The target is the divalent-cation tolerance protein CutA from Chlamydiota, or possibly one domain of it. The site examined here spans its C-terminal helix, the loop that follows and a few neighbouring residues, and the binder is a nanobody.

Target sequence: MSGEMIEIHWTSGSLDEARRISRYLVQERYVACAQIIPWVESIYMWDNKLETAQESKIIFKTRAENYDKIKTAIEQNCKYEVPEITWVKIDGGNKSYMDWLQASTFVEALSH

Starting nanobody: EVQLVESGGGLVQAGGSLRLSCVASGITVSLALLAWYRQPPGNERDWVATIYGDRTAYADSVKGRFTVSRDNAKNTLYLQMNSLEPEDTATYYCWDVLNLIWGQGTLVTVSS

Modelled complex:
Amino acid sequence: MSGEMIEIHWTSGSLDEARRISRYLVQERYVACAQIIPWVESIYMWDNKLETAQESKIIFKTRAENYDKIKTAIEQNCKYEVPEITWVKIDGGNKSYMDWLQASTFVEALSH
Amino acid sequence: EVQLVESGGGLVQAGGSLRLSCVASGITVSLALLAWYRQPPGNERDWVATIYGDRTAYADSVKGRFTVSRDNAKNTLYLQMNSLEPEDTATYYCWDVLNLIWGQGTLVTVSS
Repeated sequence: MSGEMIEIHWTSGSLDEARRISRYLVQERYVACAQIIPWVESIYMWDNKLETAQESKIIFKTRAENYDKIKTAIEQNCKYEVPEITWVKIDGGNKSYMDWLQASTFVEALSH
Repeated sequence: EVQLVESGGGLVQAGGSLRLSCVASGITVSLALLAWYRQPPGNERDWVATIYGDRTAYADSVKGRFTVSRDNAKNTLYLQMNSLEPEDTATYYCWDVLNLIWGQGTLVTVSS
């Protein structure tokens, strides 16, 4: 599981929040990039009602080892109590891009 | 013009050690995002290690055996390789990740 490159999918209720948290994660090199889809419409059943929400969708490209840190950073700083923070494995890609993803990200480990 | 020149490769017995050097010109090593990659014979290039500021990252296959470092006065990036295994046999490249500049590589052969 560890050592693989992943996409992390985050749904935010606010574009400003999405931008702020994404900039932090990129600047810290915990993600190689953040792609922000500024407007999505989410349709789902909640409490036996059909709901519609206007949200922002963020896709981070990073290494799997960073998921827990990124999840924690989002949960501690976002407005939603239970945001979507899911991930999928990247099974392949063009070599140059994949090289860049690996080289551009760091797992923050405690220095001893 | 940015240039990276690797040296220090050679033939070494399994269990041995080698230190690779990458001398940079046209950039300041202390400010750069630099990485080591290796290309085993007949295979694609694999990420080995990255250094940026005071942070480093390593591929799982080399953790605990390899150390990336730099000498800012000599504008040089290093890779200290210990406990070498035949599977470490490869051409080793340094890479300026942000400028997308590769060195020409230095060959390391680890005999059993």

All structures and changes in binding came from computer prediction, with nothing measured in the lab. Residues are numbered sequentially along each chain, not by an antibody scheme.

In the starting model, the nanobody's framework residues Y37 and R45 and its CDR3 residues W95 and V97 met the target helix around D99 and A103. L33 in CDR1 and T50, Y52, R55 and A57 in CDR2 gathered around the target's F106.

The first mutant, Y52L+A57L in CDR2, gave a large predicted gain and became the current lead. L52 kept the tyrosine's contacts with target R29 and F106. Where alanine had reached only F106, L57 also reached target R63 and V107. Fuller nonpolar packing is a plausible explanation, although the two replacements were not tested separately.

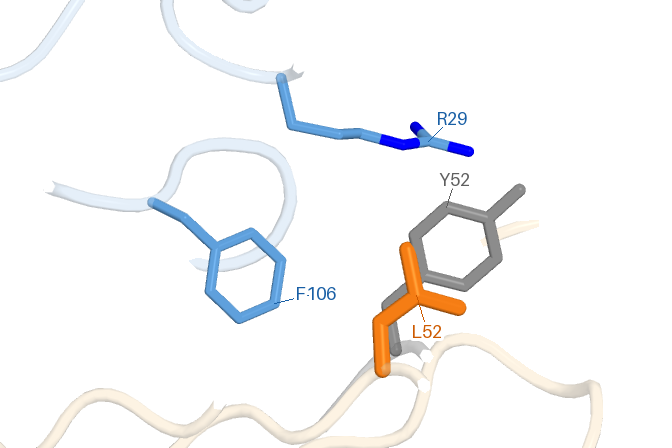
Y52L beside target R29 and F106, with the old side chain gray, the new one orange and target residues blue. The close-ups each come from a single predicted structure, whose polar contacts are dashed; only those that persist from model to model count as bonds in the text.

R55K+L57A, also in CDR2, was predicted to be severely damaging. The model could no longer place the nanobody reliably. R55 had hydrogen-bonded to the backbone of target E28 and rested against F106. Lysine keeps the charge but has fewer ways to donate hydrogen bonds, while alanine gives up leucine's reach, so either could have contributed.

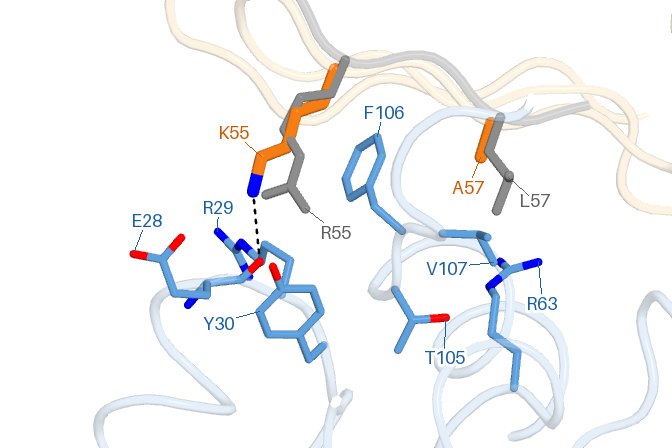
R55K+L57A with target E28, R29, R63, F106 and V107.

With T28S+L52E, the modelled interaction got stronger, and this mutant became the current lead. Binder position 28, in CDR1, had no lasting target contact before or after. E52 still lay against target R29 and F106 and added a salt bridge to R29. That makes it the likelier contributor: glutamate's carbon stem can pack while its tip pairs with arginine.

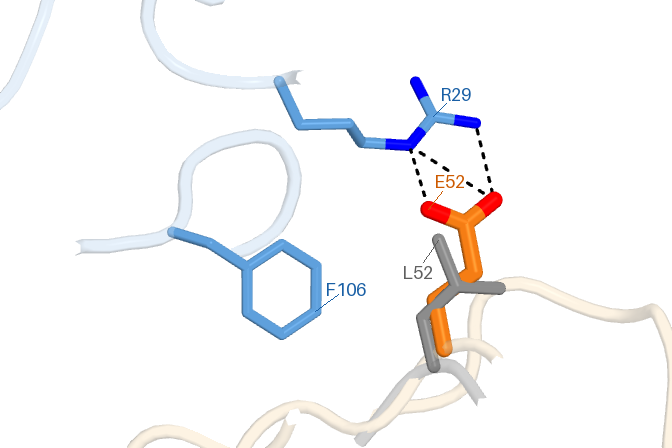
L52E with target R29 and F106.

T50A+T56N in CDR2 ranked much worse. T50 had touched both A103 and F106 of the target, but the shorter alanine reached only F106. Position 56 merely grazed F106 either way. Elsewhere, binder R55 gained contact with target R29, and binder R45 stopped packing against target K95. A gap over A103 may explain part of the loss.

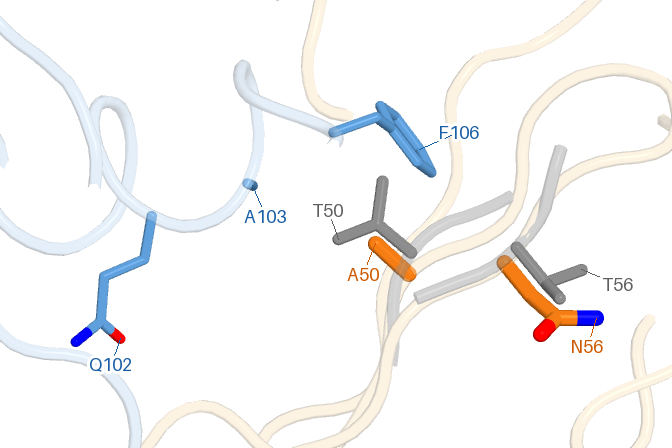
T50A+T56N with target Q102, A103 and F106.

T50P+L57F produced a predicted loss. Proline kept threonine's contacts, but F57 left target F106 and lay against R63, E65 and V107. Binder W47 gained a hydrogen bond to target Q102, while R45 again lost its packing with K95. The ring may fit less well than leucine, or proline may strain the backbone.

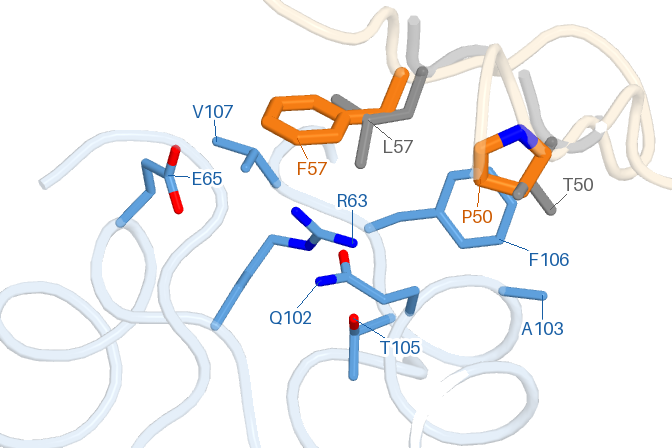
T50P+L57F with target R63, E65, A103, F106 and V107.

T56I+V97Y ranked far below the current lead, and no dependable binding arrangement emerged. T56 had been peripheral, whereas V97 in CDR3 sat against target A103. An alanine on a helix lets a partner approach closely, so there may have been no room for tyrosine.

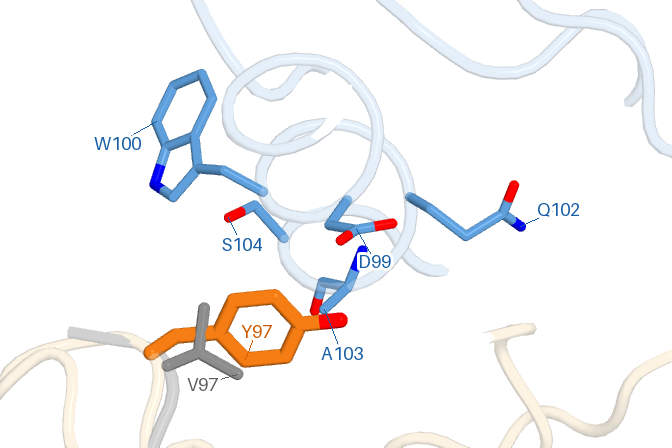
V97Y laid onto the earlier design's pose, near target W100, A103 and S104.

I51T+T56F+L57I+L98N was predicted to be advantageous and became the current lead. In CDR2, positions 51 and 56 still only brushed target F106, and I57 met R63, F106 and V107 as leucine had. In CDR3, position 98 stayed at the fringe of target R29. These unchanged contacts do not explain the gain or single out any replacement.

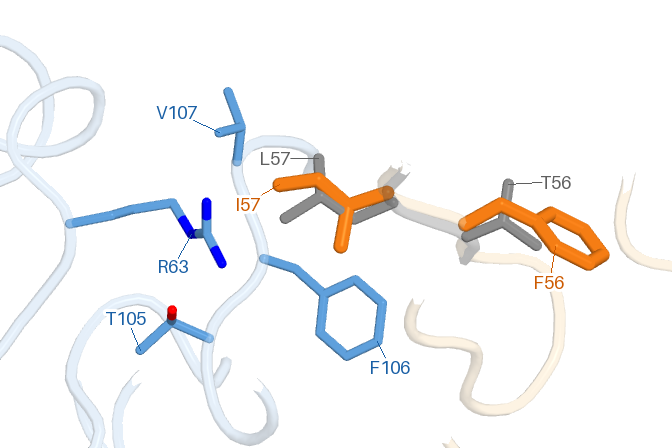
L57I and T56F with target R63, F106 and V107.

E52F+D54L+R55L+F56S, all in CDR2, made the modelled interaction much weaker. In the current lead, D54 touched target S111, and R55 hydrogen-bonded to the backbones of target E28 and E108. The leucines lost those interactions. F52 reached target L110 but could not form the salt bridge to R29, which binder L33 also stopped touching, and S56 remained marginal. Nonpolar contact apparently could not substitute for the polar links.

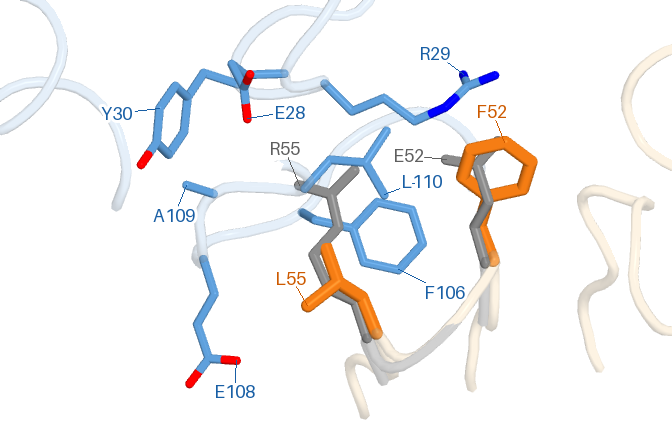
R55L and E52F with target E28, R29, F106, E108 and L110.

A32S+E52Y+I57A+N98D brought a large predicted loss. Binder position 32, in CDR1, stayed clear of the target. Y52 kept its packing but lost the salt bridge, A57 no longer reached target R63 or V107, and R55 lost its bond to the E108 backbone. D98 formed a new salt bridge with target R29, so supplying that charge from CDR3 was not enough in this combination.

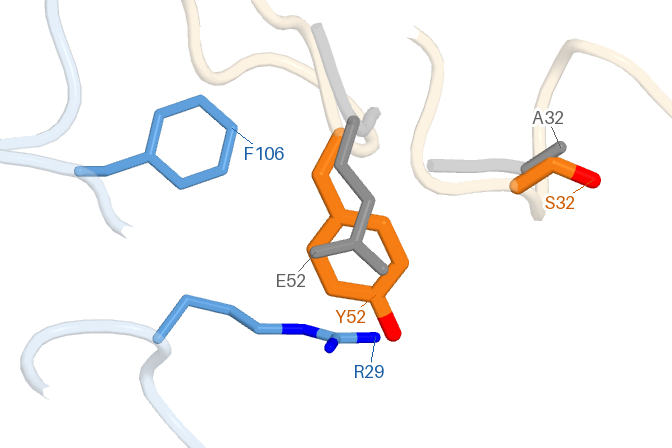
E52Y and A32S with target R29 and F106.

L33R+T51I+I57L+V97R ranked much worse, with the nanobody's position left uncertain. I51 and L57 had both appeared in earlier leads, which puts more suspicion on the arginines. L33 had lain against target R29 and F106, and V97 against A103. Long, charged side chains could crowd both spots, and R33 might also repel R29.

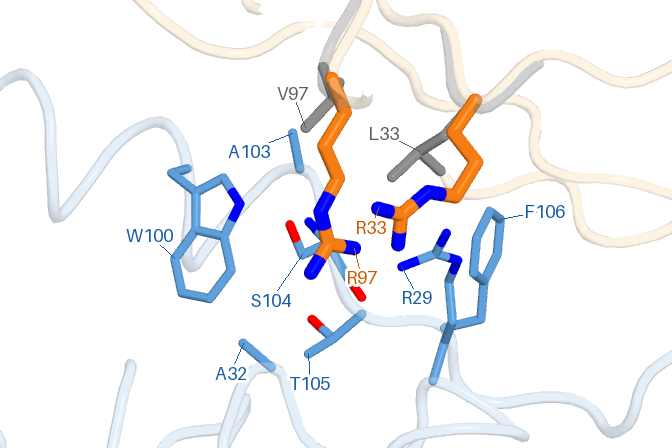
V97R and L33R laid onto the earlier design's pose, near target R29, A103 and F106.

A35E+T50I was predicted to be very damaging and yielded no trustworthy pose. A35, at the end of CDR1, had only just reached target A103, beside T50. Glutamate might bury an unpaired charge there, while isoleucine puts extra nonpolar bulk in place of threonine's hydroxyl.

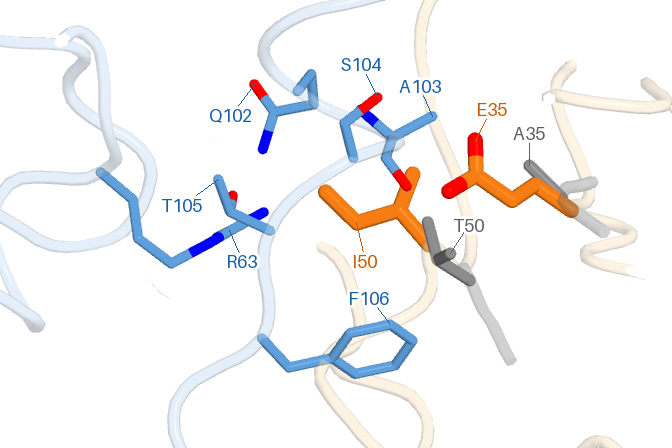
T50I+A35E laid onto the earlier design's pose, near target Q102, A103 and F106.

With E52R+F56L, the modelled interaction got weaker. R52 still touched target F106, but its positive charge now sat near target R29 in place of the salt bridge. Binder L33 lost contact with R29 too, while position 56 stayed peripheral. The charge reversal is the most likely cause.

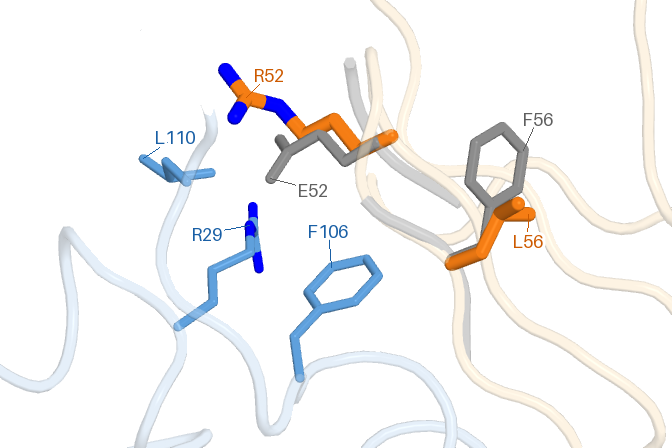
E52R+F56L with target R29, F106 and L110.

L33Q+A35Y+I57L+N98H gave a large predicted loss, and the model found no convincing placement. Leucine had served at 57 before, and N98 had hardly met the target. The stronger suspects are polar glutamine replacing L33 beside target F106, and a large tyrosine replacing A35 near target A103.

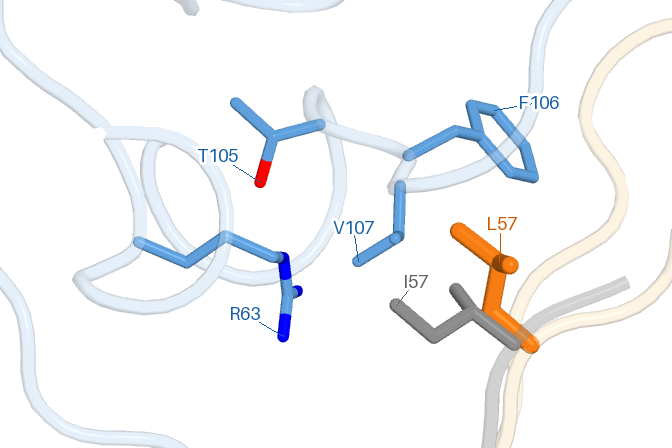
I57L laid onto the earlier design's pose, near target R63, F106 and V107.

A35W+T50K also ranked far worse, without a reliable model of the complex. Both replacements enlarged small binder residues facing target A103, and lysine brought a charge to a largely nonpolar patch. Crowding is a reasonable guess.

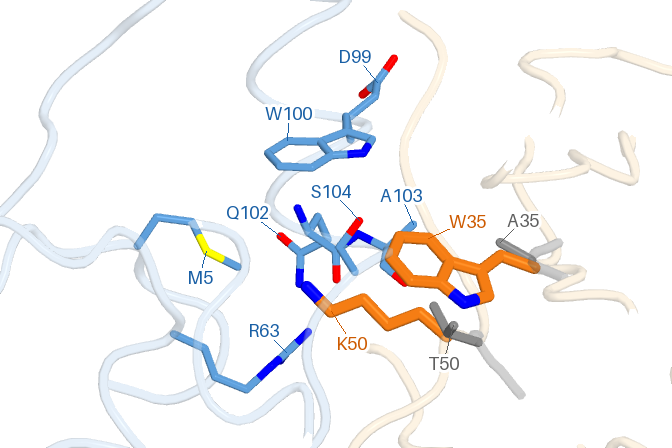
T50K+A35W laid onto the earlier design's pose, near target W100, Q102 and A103.

E52Q+D54T+R55Y+N98Y made the modelled interaction far weaker, despite adding hydrogen bonds. Y55 bonded to target A109 and S111, and Y98 to target R29. However, arginine's bonds to the E28 and E108 backbones disappeared, T54 left S111, and L33 lost R29. Neutral Q52 only skimmed the target and made no salt bridge. Which partners are engaged seems to matter more than simply having hydrogen bonds.

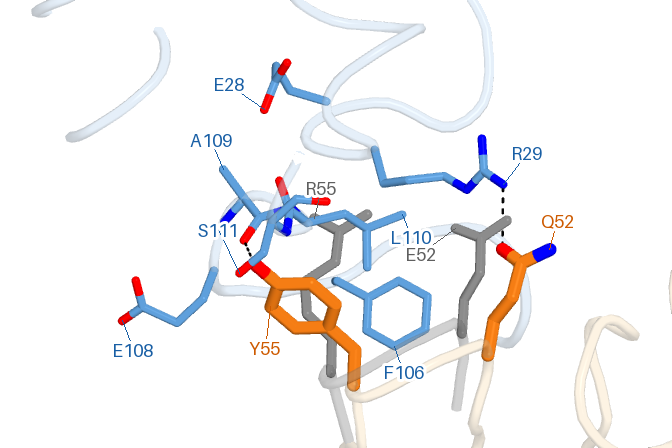
R55Y and E52Q with target E28, R29, E108, A109 and S111.

L33Y+F56W was predicted to be highly damaging. Y33 kept leucine's contacts with target R29 and F106, and W56 stayed marginal, but the interface changed farther away. Binder Y37 lost its hydrogen bond to target D99, and binder W95 lost D99 and W100. Binder D46 gained a salt bridge to target K95 while nearing the like-charged D99, which W47 now touched. The bigger ring at 33 may have tilted the nanobody on the helix.

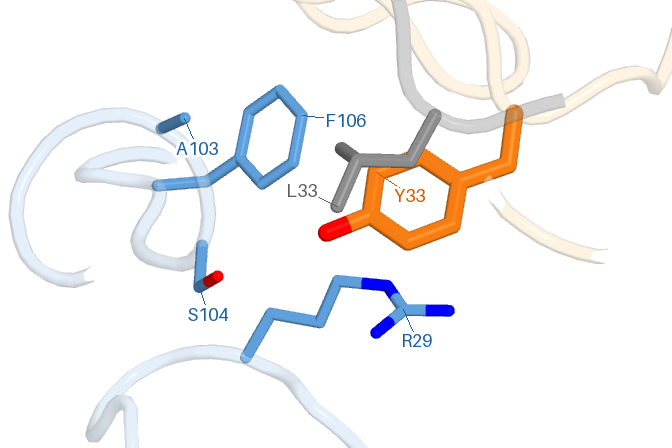
L33Y with target R29, A103, S104 and F106.

A35W+T50Y+E52R+R55Y ranked much worse and could not be positioned with confidence. It placed two large rings where small residues had faced target A103, reversed the charge paired with target R29, and removed the arginine that bonded to the target's backbone. Any of these could have contributed.

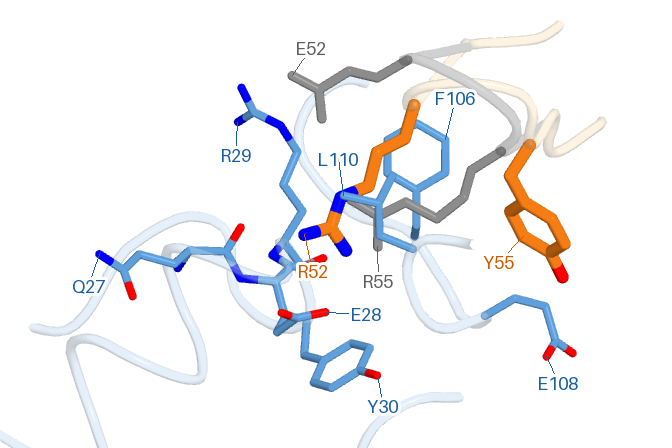
R55Y and E52R laid onto the earlier design's pose, near target E28, R29, F106 and E108.

The best design overall was therefore the lead produced by I51T+T56F+L57I+L98N. Relative to the start, it carried T28S+I51T+Y52E+T56F+A57I+L98N. It ranked far better than the starting nanobody, and its interface was predicted with confidence.

Final nanobody: EVQLVESGGGLVQAGGSLRLSCVASGISVSLALLAWYRQPPGNERDWVATTEGDRFIYADSVKGRFTVSRDNAKNTLYLQMNSLEPEDTATYYCWDVNNLIWGQGTLVTVSS

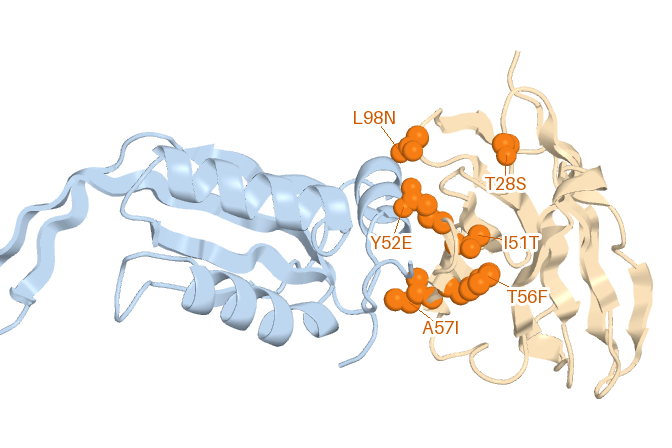
The final complex, with the target pale blue, the binder pale orange and side chains that differ from the start as orange spheres.

For this target, the predictions favor a binder that encloses F106 with moderately sized side chains: leucine at 33, threonine at 50, and isoleucine or leucine at 57, which also reaches target R63 and V107. They favor glutamate at binder position 52 to pair with target R29, and arginine at 55 to bond to the backbones of target E28 and E108. Along the target helix, binder Y37, R45, W47 and W95 supplied contacts in the final model, though they were never varied.

The predictions argue against bulky or charged residues at binder positions 33, 35, 50 and 97, near target A103 and F106. They also disfavor a positive charge at 52, shrinking 50 or 57 to alanine, and giving up R55. Because every mutant combined several replacements, these preferences are inferred from patterns across the series.